The starting design is a nanobody that sits against a helix of its target, the UPF0235 protein CFBP5473_02095 from Rhizobiaceae. All three of its binding loops touch that helix, and CDR3 also reaches across to neighbouring strands and a loop near the target's N-terminus.

Target sequence: MEHHLSDGRLSQGEAWQQFGDHLRLSVRLTPSGGRDSIDGLEQDADGQTFVKARVTAVPENGKANKALVALLSKSLKRPKSSITFISGETSRKKILRLDGEPEDLIISLQKLLSL

Starting nanobody: QVQLQESGGGLVQPGGSLRLSCAASGFTGSILVLNWVRQAPGEGREWVSSIAARTGKKYYADSVKGRFTIARDNVKNTLYLLMDSLKSDDTAVYYCARPGSYANSRGYPFDSWGQGTQVTVSS

The predicted pose of the binder on its target:
Amino acid sequence: MEHHLSDGRLSQGEAWQQFGDHLRLSVRLTPSGGRDSIDGLEQDADGQTFVKARVTAVPENGKANKALVALLSKSLKRPKSSITFISGETSRKKILRLDGEPEDLIISLQKLLSL
Amino acid sequence: QVQLQESGGGLVQPGGSLRLSCAASGFTGSILVLNWVRQAPGEGREWVSSIAARTGKKYYADSVKGRFTIARDNVKNTLYLLMDSLKSDDTAVYYCARPGSYANSRGYPFDSWGQGTQVTVSS
């Protein structure tokens, strides 16, 4: 294996990356928050962009990760089974795989984020 | 590199109609989502409508459903917004845009914009 992927980072610093049958989504998760919500985009000091999310669930035993999948499923109107982790299961910064038609997923994300 | 140019705006009375056009060049991607967004004076940009270029599926903001129609001519590589039953609240500069995946200063996920075309609906 010749290359390492950075945890929670897509290769261009973007919040999502299109593939033929899925998107990869970069998320920064705050567990033990006041509510379950998708709070928009943020850019960190290194110029990397993330979708901000918070969940009320605690971080232990995968509870926050499960709550994040449920929140995205509800927000994007997609089955939980179509949302899986690629990296960052023990980190605030995560990459998720969203299965489905990439054009539809991009439009759903635009609508969710552009109040 | 993508270049976008809007046209077709103008002054119209309430209840009137306009057709906006967006000439697009330099598209090299395998999947395209094309958008209309608008911006009223002193306000942030508002998403209006999208079309998935490959599937042709169309999406609209609730504020324009039933009144606006998005369309694309793949031969001319032109995006249209047909606007009917125009209201004063539709007054704005209209832009065609393609999605980006980077935050901007206002958090909107678009990375390419045309110059815009002014639509003014005056009573």
């Amino acid at each position: 294996m010749e290359h390492h992927l950075s945890d929670g980072r897509l290769s261009q610093g973007e919040a999502w990356q299109q593939f033929g049958d899925h998107l990869r989504l970069s998320v920064r998760l705050t567990p033990s928050g006041g509510r379950d919500s998708i709070d928009g985009l943020e850019q960190d000091a290194d110029g990397q962009t993330f979708v901000k999310a918070r969940v009320t669930a605690v971080p232990e035993n995968g509870k926050a990760n499960k709550a994040l999948v449920a929140l995205l499923s509800k927000s994007l109107k997609r089955p939980k089974s179509s949302i899986t982790f690629i990296s960052g299961e023990t980190s605030r910064k995560k990459i998720l795989r969203l299965d489905g038609e990439p054009e539809d997923l991009i439009i759903s994300l635009q609508k969710l984020l552009s109040l | 590199q993508v270049q976008l140019q809007e046209s077709g705006g103008g002054l119209v009375q309430p209840g009137g109609s306009l057709r906006l056009s967006c000439a697009a060049s330099g598209f090299t991607g395998s999947i395209l989502v094309l958008n209309w967004v608008r911006q009223a004076p002193g306000e942030g940009r508002e998403w209006v409508s999208s079309i998935a270029a490959r599937t042709g599926k169309k999406y609209y903001a609730d504020s324009v459903k039933g009144r606006f129609t998005i369309a694309r001519d793949n031969v001319k590589n032109t995006l249209y917004l047909l606007m009917d039953s125009l209201k004063s609240d539709d007054t704005a500069v209209y832009y065609c845009a393609r999605p980006g995946s980077y935050a901007n200063s206002r958090g909107y996920p678009f990375d390419s914009w045309g110059q815009g075309t002014q639509v003014t609906v005056s009573s």

Every structure and binding outcome here comes from computation, not measurement. Residues are numbered sequentially along each chain, without an antibody numbering scheme.

The binder's CDR1 and CDR2 gather around target E103, near the start of the helix. Further along, binder V33 rests on target I106 and I107, binder N35 hydrogen-bonds to target Q110, and the framework residue W47 leans on target K111. Each trial makes one mutation in the best design so far, called the reference.

Binder Y108, in CDR3, has no steady contact with the target. Does Y108E compromise recognition of the target?

Prediction: No, recognition is essentially unaffected. The glutamate finds no lasting partner either, which probably explains why so different a side chain is tolerated. The starting design remains the reference.

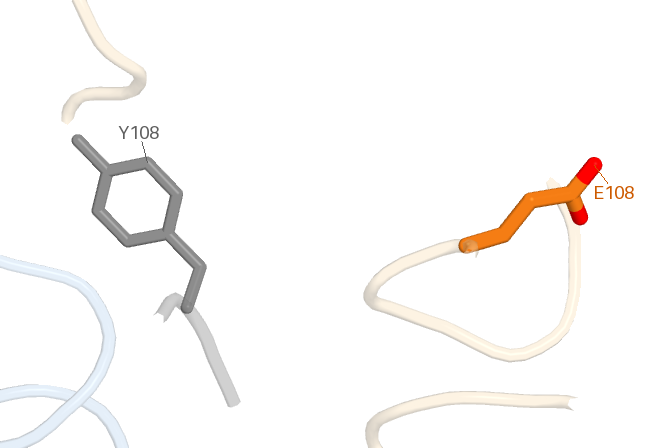
Y108E, with the old binder overlaid on the new pose, the old side chain gray and the new one orange; target residues, blue in close-ups, are too distant to appear here. Dashes in these pictures mark polar contacts in a single prediction; only those that persist from model to model count as bonds in the text.

Binder F110, also in CDR3, lies against target Q110. Could F110S boost the binder's affinity for the target?

Prediction: No, it likely reduces binding. The variant has no reliably modelled pose, but a small, polar serine presumably cannot replace the broad surface of the ring.

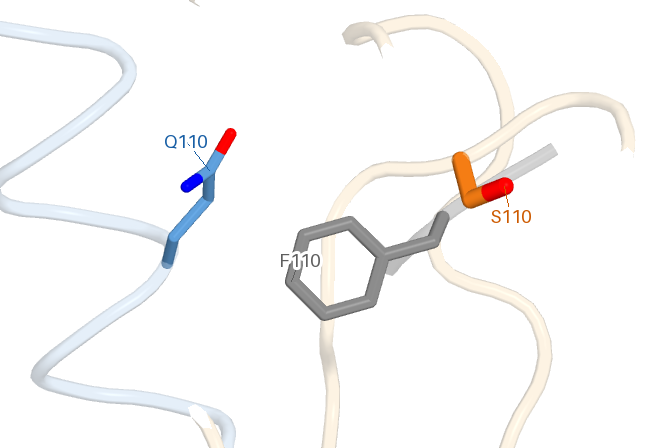
F110S overlaid on the reference pose, beside target Q110.

In CDR3, the backbone of A103 hydrogen-bonds to T49 on a target strand. Judge the A103V variant: does binding to the target drop?

Prediction: Yes, it drops. The new contacts are uncertain. Valine's two extra methyl groups may keep this part of the loop from settling close to the strands.

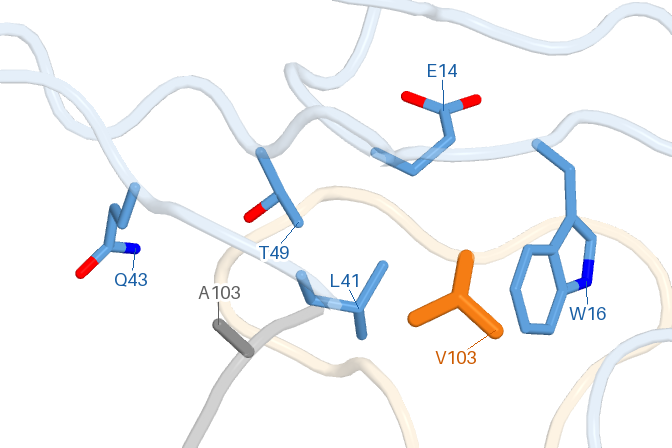
A103V overlaid on the reference pose, among target E14, W16, L41, Q43 and T49.

V33, in CDR1, nestles against E103, I106 and I107 of the target helix. Is V33I likely to strengthen binding?

Prediction: No, it probably weakens it. No dependable pose emerges. Isoleucine keeps the branched, hydrophobic character and adds only one carbon, so the loss suggests that space here is tight.

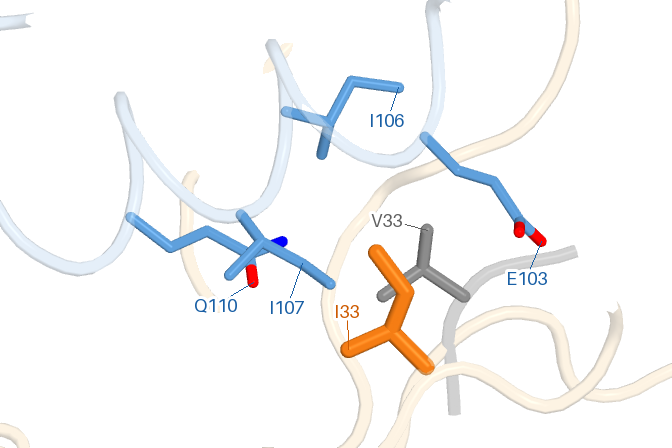
V33I with target E103, I106, I107 and Q110.

A52, in CDR2, touches target E103. If A52S went into the binder, would the complex be more or less stable?

Prediction: About equally stable. Serine keeps the contact and adds a hydrogen bond to E103, while binder L32 gains contact with target I106 and binder R54 forms a salt bridge with E103. However, R54 loses its backbone hydrogen bond to E103, and binder V33 and S50 come away from target I107. Gains and losses seem to cancel, and the mutation is not kept.

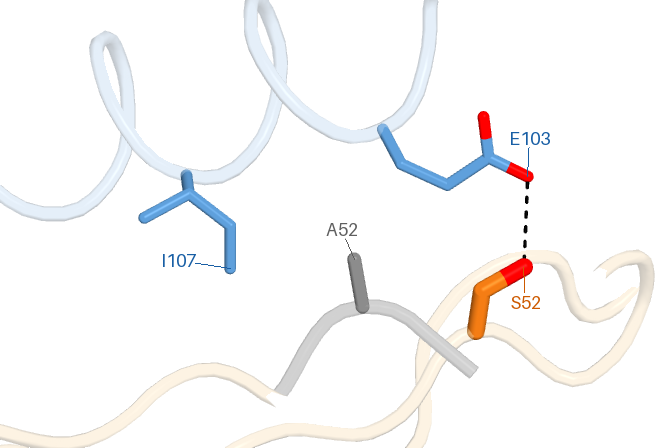
A52S with target E103 and I107.

I31, in CDR1, rests against target Q18 and E103. Does I31W compromise recognition of the target?

Prediction: Yes, recognition is compromised. The variant cannot be placed with confidence. Tryptophan's rigid double ring may be too bulky to sit where the target's strand and helix meet.

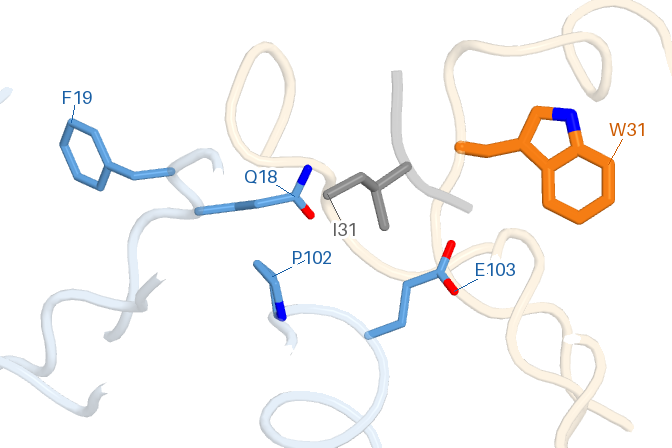
I31W overlaid on the reference pose, near target Q18, F19, P102 and E103.

R54, in CDR2, makes a salt bridge with target E101 and a backbone hydrogen bond to E103. Could R54H boost affinity?

Prediction: No, it likely reduces binding. The pose is unresolved, but histidine is shorter than arginine and mostly uncharged at neutral pH, so it is probably a poor partner for this acidic patch.

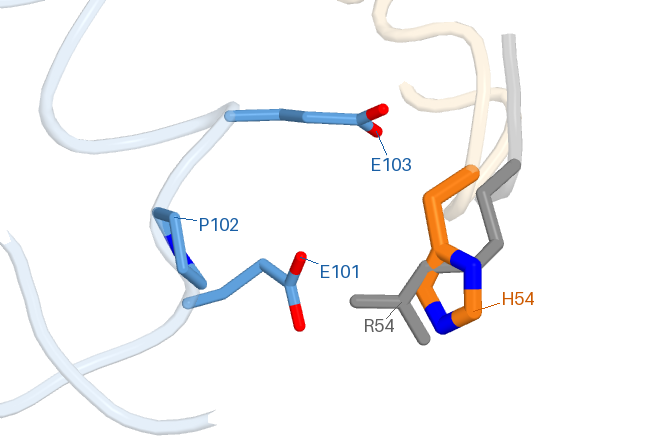
R54H with target E101, P102 and E103.

Methionine offers a long, flexible, neutral side chain in place of the same arginine that pairs with target E101. Judge the R54M variant: does binding drop?

Prediction: Yes, it drops. Again there is no trustworthy pose. Methionine cannot form a salt bridge, which suggests that length alone does not substitute for arginine's charged tip.

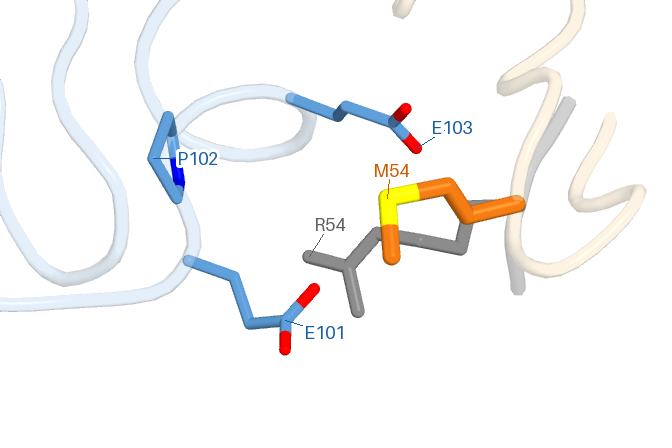
R54M with target E101, P102 and E103.

S50, in CDR2, sits against the hydrophobic target residue I107. Is S50F likely to strengthen binding?

Prediction: No, it probably weakens it. A phenyl ring suits isoleucine chemically, but it needs far more room than serine. Crowding is a reasonable guess, though the modelled arrangement is too uncertain to confirm it.

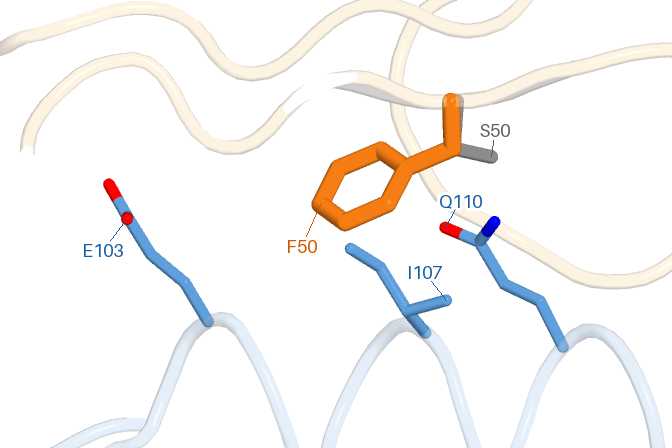
S50F overlaid on the reference pose, near target E103, I107 and Q110.

T55, in CDR2, only grazes target E103. With T55S in the binder, would the complex be more or less stable?

Prediction: More stable. S55 makes both a backbone and a side-chain hydrogen bond to E103. Binder R54 now also rests on E103, and binder L32 on target I106. Removing threonine's methyl group plausibly lets the hydroxyl turn toward the glutamate and the loop draw closer. The T55S variant becomes the reference.

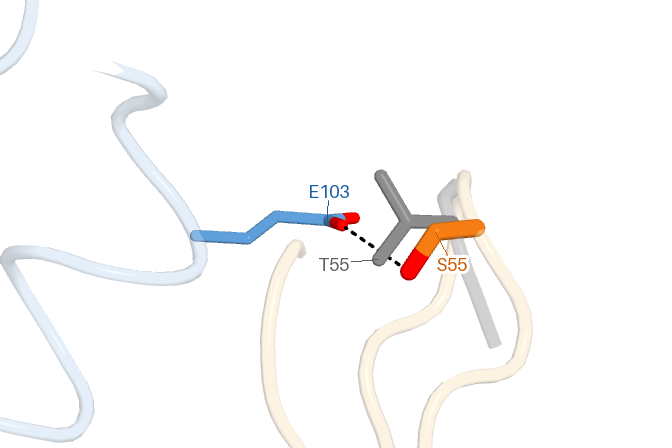
T55S beside target E103.

In this reference, binder V33 still contacts target E103, I106 and I107. Does V33M compromise recognition?

Prediction: Yes, recognition is severely compromised. No clear binding arrangement emerges. With isoleucine and methionine both falling short, the site appears to be sized for valine, and even a flexible chain does not seem to get around that limit.

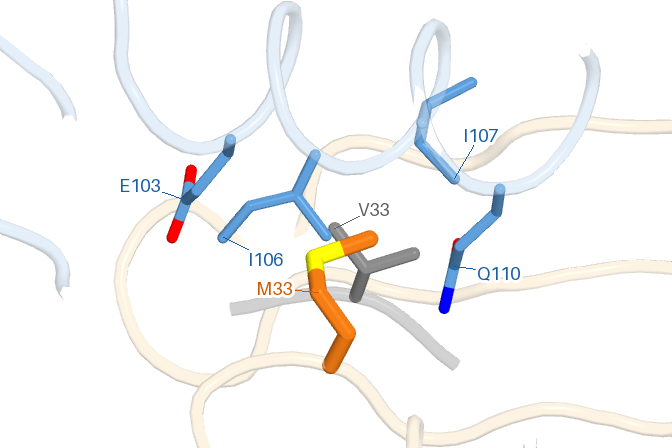
V33M with target E103, I106, I107 and Q110.

Binder S55 holds target E103 through backbone and side-chain hydrogen bonds. Could S55G boost affinity?

Prediction: No, it likely reduces binding sharply. The resulting contacts are unclear, but glycine has no hydroxyl and may also loosen the loop. Serine's advantage over threonine therefore seems to depend on shedding bulk while keeping the hydroxyl.

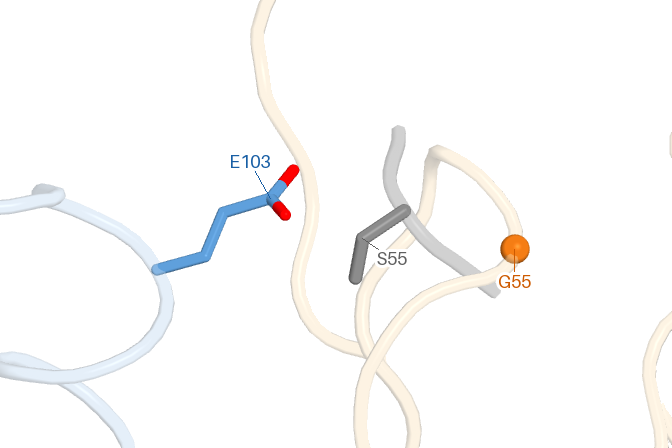
S55G beside target E103.

In the current reference, A103 of CDR3 touches target Q43 and keeps its backbone hydrogen bond to target T49. Judge the A103S variant: does binding drop?

Prediction: Yes, it drops. Serine still touches Q43, but the bond to T49 is gone. Taken with the valine result, this suggests that additions to alanine, polar or hydrophobic, disturb how the loop sits.

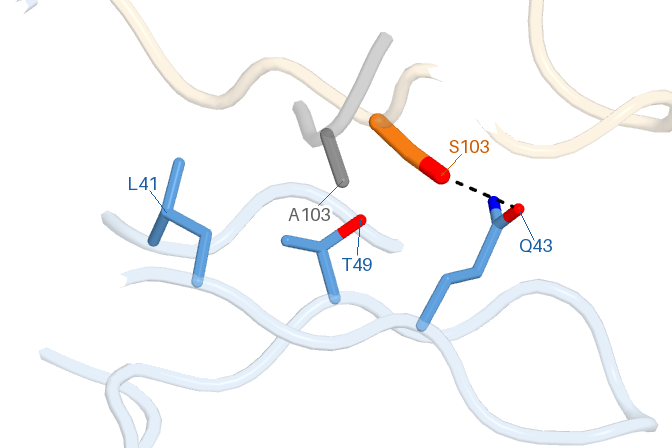
A103S with target L41, Q43 and T49.

S50 of CDR2 now only brushes target I107 and Q110. Is S50Y likely to strengthen binding?

Prediction: No, it probably weakens it greatly. Like phenylalanine, tyrosine leaves the pose in doubt, and the ring is the likely obstacle in both. Light contact need not mean that there is room for a large side chain.

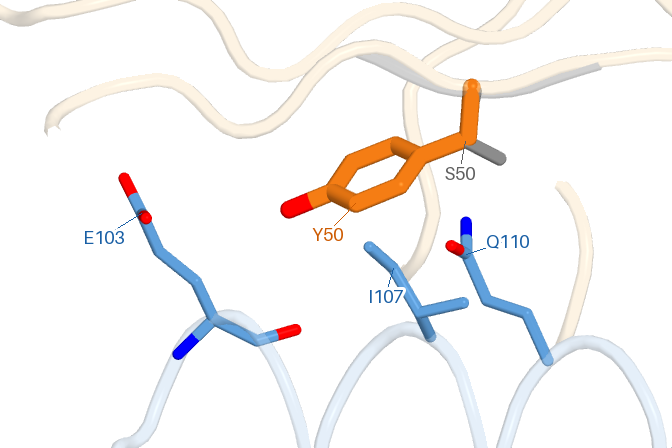
S50Y overlaid on the reference pose, near target E103, I107 and Q110.

A53, in CDR2, makes a backbone hydrogen bond to target E103. If A53V went into the binder, would the complex be more or less stable?

Prediction: More stable. Valine keeps that bond and adds no target contact of its own, although binder A103, over in CDR3, picks up target E42. The contacts do not clearly explain the gain; the branched side chain may steady CDR2. The reference now carries T55S and A53V.

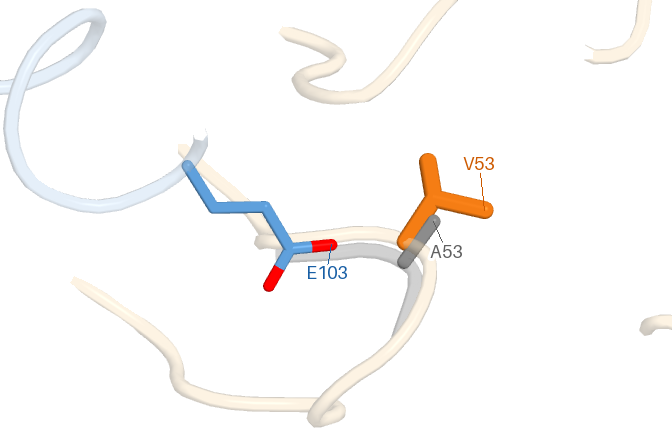
A53V beside target E103.

Binder R54 retains its salt bridge with target E101, along with packing and a backbone hydrogen bond at E103. Does R54K, which preserves the positive charge, compromise recognition?

Prediction: Yes, recognition is badly compromised. Lysine keeps the E103 contacts but loses the salt bridge. In CDR1, S30 also loses a backbone hydrogen bond to target Q18, and L32 comes off E103. Charge alone appears insufficient: arginine's longer reach and flat guanidinium group are probably what engage E101.

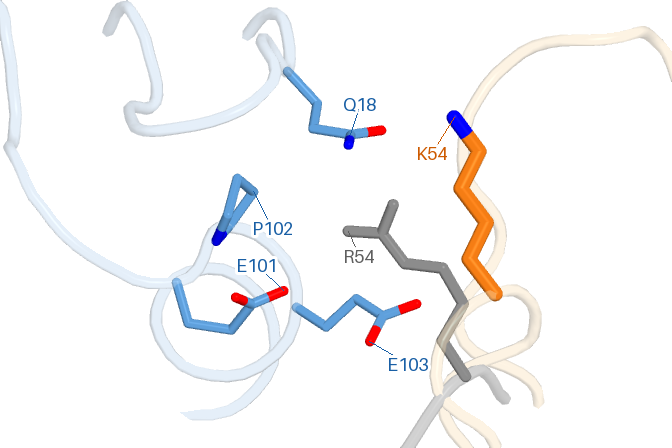
R54K with target Q18, E101, P102 and E103.

L32, in CDR1, now lies against target Q18, E103 and I106. Could L32R boost affinity?

Prediction: No, it likely reduces binding. Arginine stays against E103 and forms a salt bridge with it, but gives up Q18 and I106. Hydrogen bonds also disappear between binder S30 and Q18, and from the binder's V53 backbone and S55 side chain to E103. The new charge pair apparently costs more than it returns.

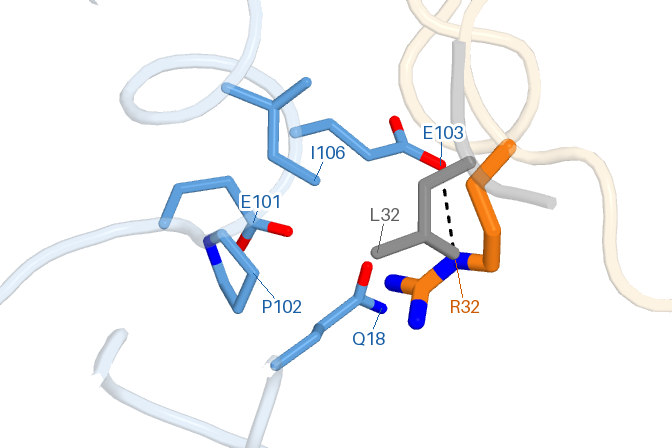
L32R with target Q18, E101, P102, E103 and I106.

Y102, in CDR3, hydrogen-bonds to the backbone of target Q12 and lies along the target's loop residues G13 and E14. Judge the Y102D variant: does binding drop?

Prediction: No, it climbs. Aspartate keeps only the contact with E14, and binder A103 loses its contact with target E42 and its bond to T49. However, binder S101 gains hydrogen bonds to the backbone of target A15 and W16. An acid beside a glutamate offers no obvious attraction, so the benefit may come from a shorter side chain letting S101 seat better. Y102D joins the reference.

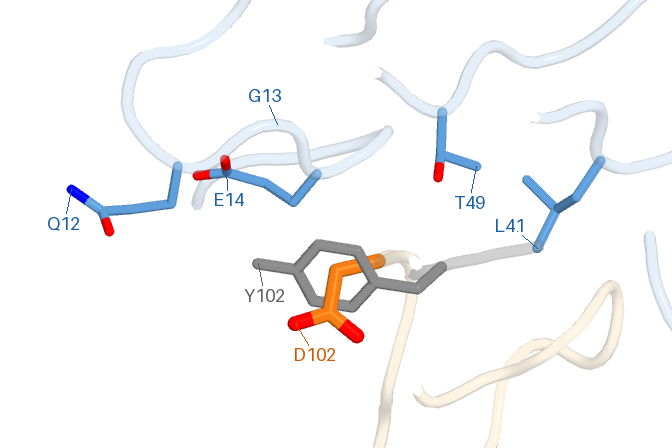
Y102D with target Q12, G13, E14, L41 and T49.

A52 of CDR2 still touches the negatively charged target E103. Is A52K likely to strengthen binding?

Prediction: No, it probably weakens it greatly. No convincing pose is found. Serine is tolerated here, but a long lysine may push apart the contacts around E103, outweighing any attraction between the charges.

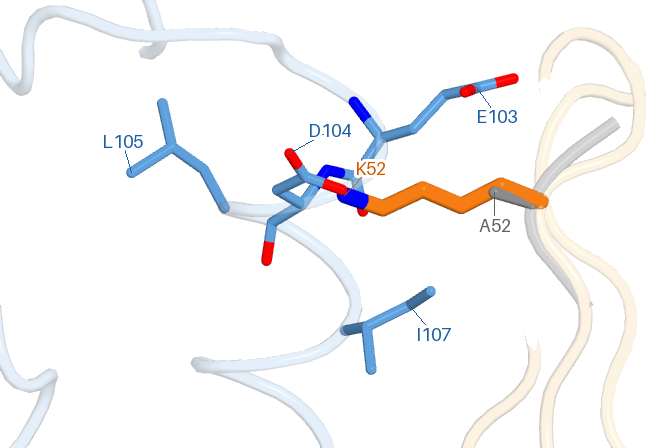
A52K overlaid on the reference pose, near target E103, D104, L105 and I107.

The best design of the series combines A53V, T55S and Y102D. It is predicted to bind far better than the starting design, and its interface is modelled with confidence.

Final nanobody: QVQLQESGGGLVQPGGSLRLSCAASGFTGSILVLNWVRQAPGEGREWVSSIAVRSGKKYYADSVKGRFTIARDNVKNTLYLLMDSLKSDDTAVYYCARPGSDANSRGYPFDSWGQGTQVTVSS

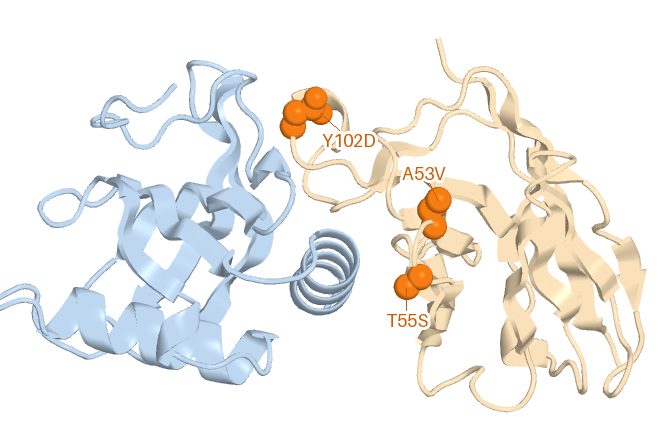
The whole final complex, with the target pale blue, the binder pale orange and the side chains changed by A53V, T55S and Y102D as orange spheres.

The predictions favor a binder that closely surrounds the target's acidic patch at E101 and E103. In CDR2, that means arginine at 54 for salt bridges, serine at 55 for hydrogen bonds, valine over alanine at 53, and a small alanine or serine at 52. Positive charge alone is a poor guide, since lysine at 52 or 54 and arginine at 32 all lower predicted binding.

Along the target helix, the favored binder keeps aliphatic I31, L32 and V33, a small S50, and the ring of F110 against target Q110. Binder N35, W47, Y59, P99 and P109 also contact this helix in the model, though no trial tests them. By the target's strands and loop, the predictions prefer alanine at binder position 103 and aspartate over tyrosine at 102, with S101 bonded to the target backbone. They argue against extra bulk at binder positions 31, 33, 50 and 103, and against removing the hydroxyl at 55 or the ring at 110.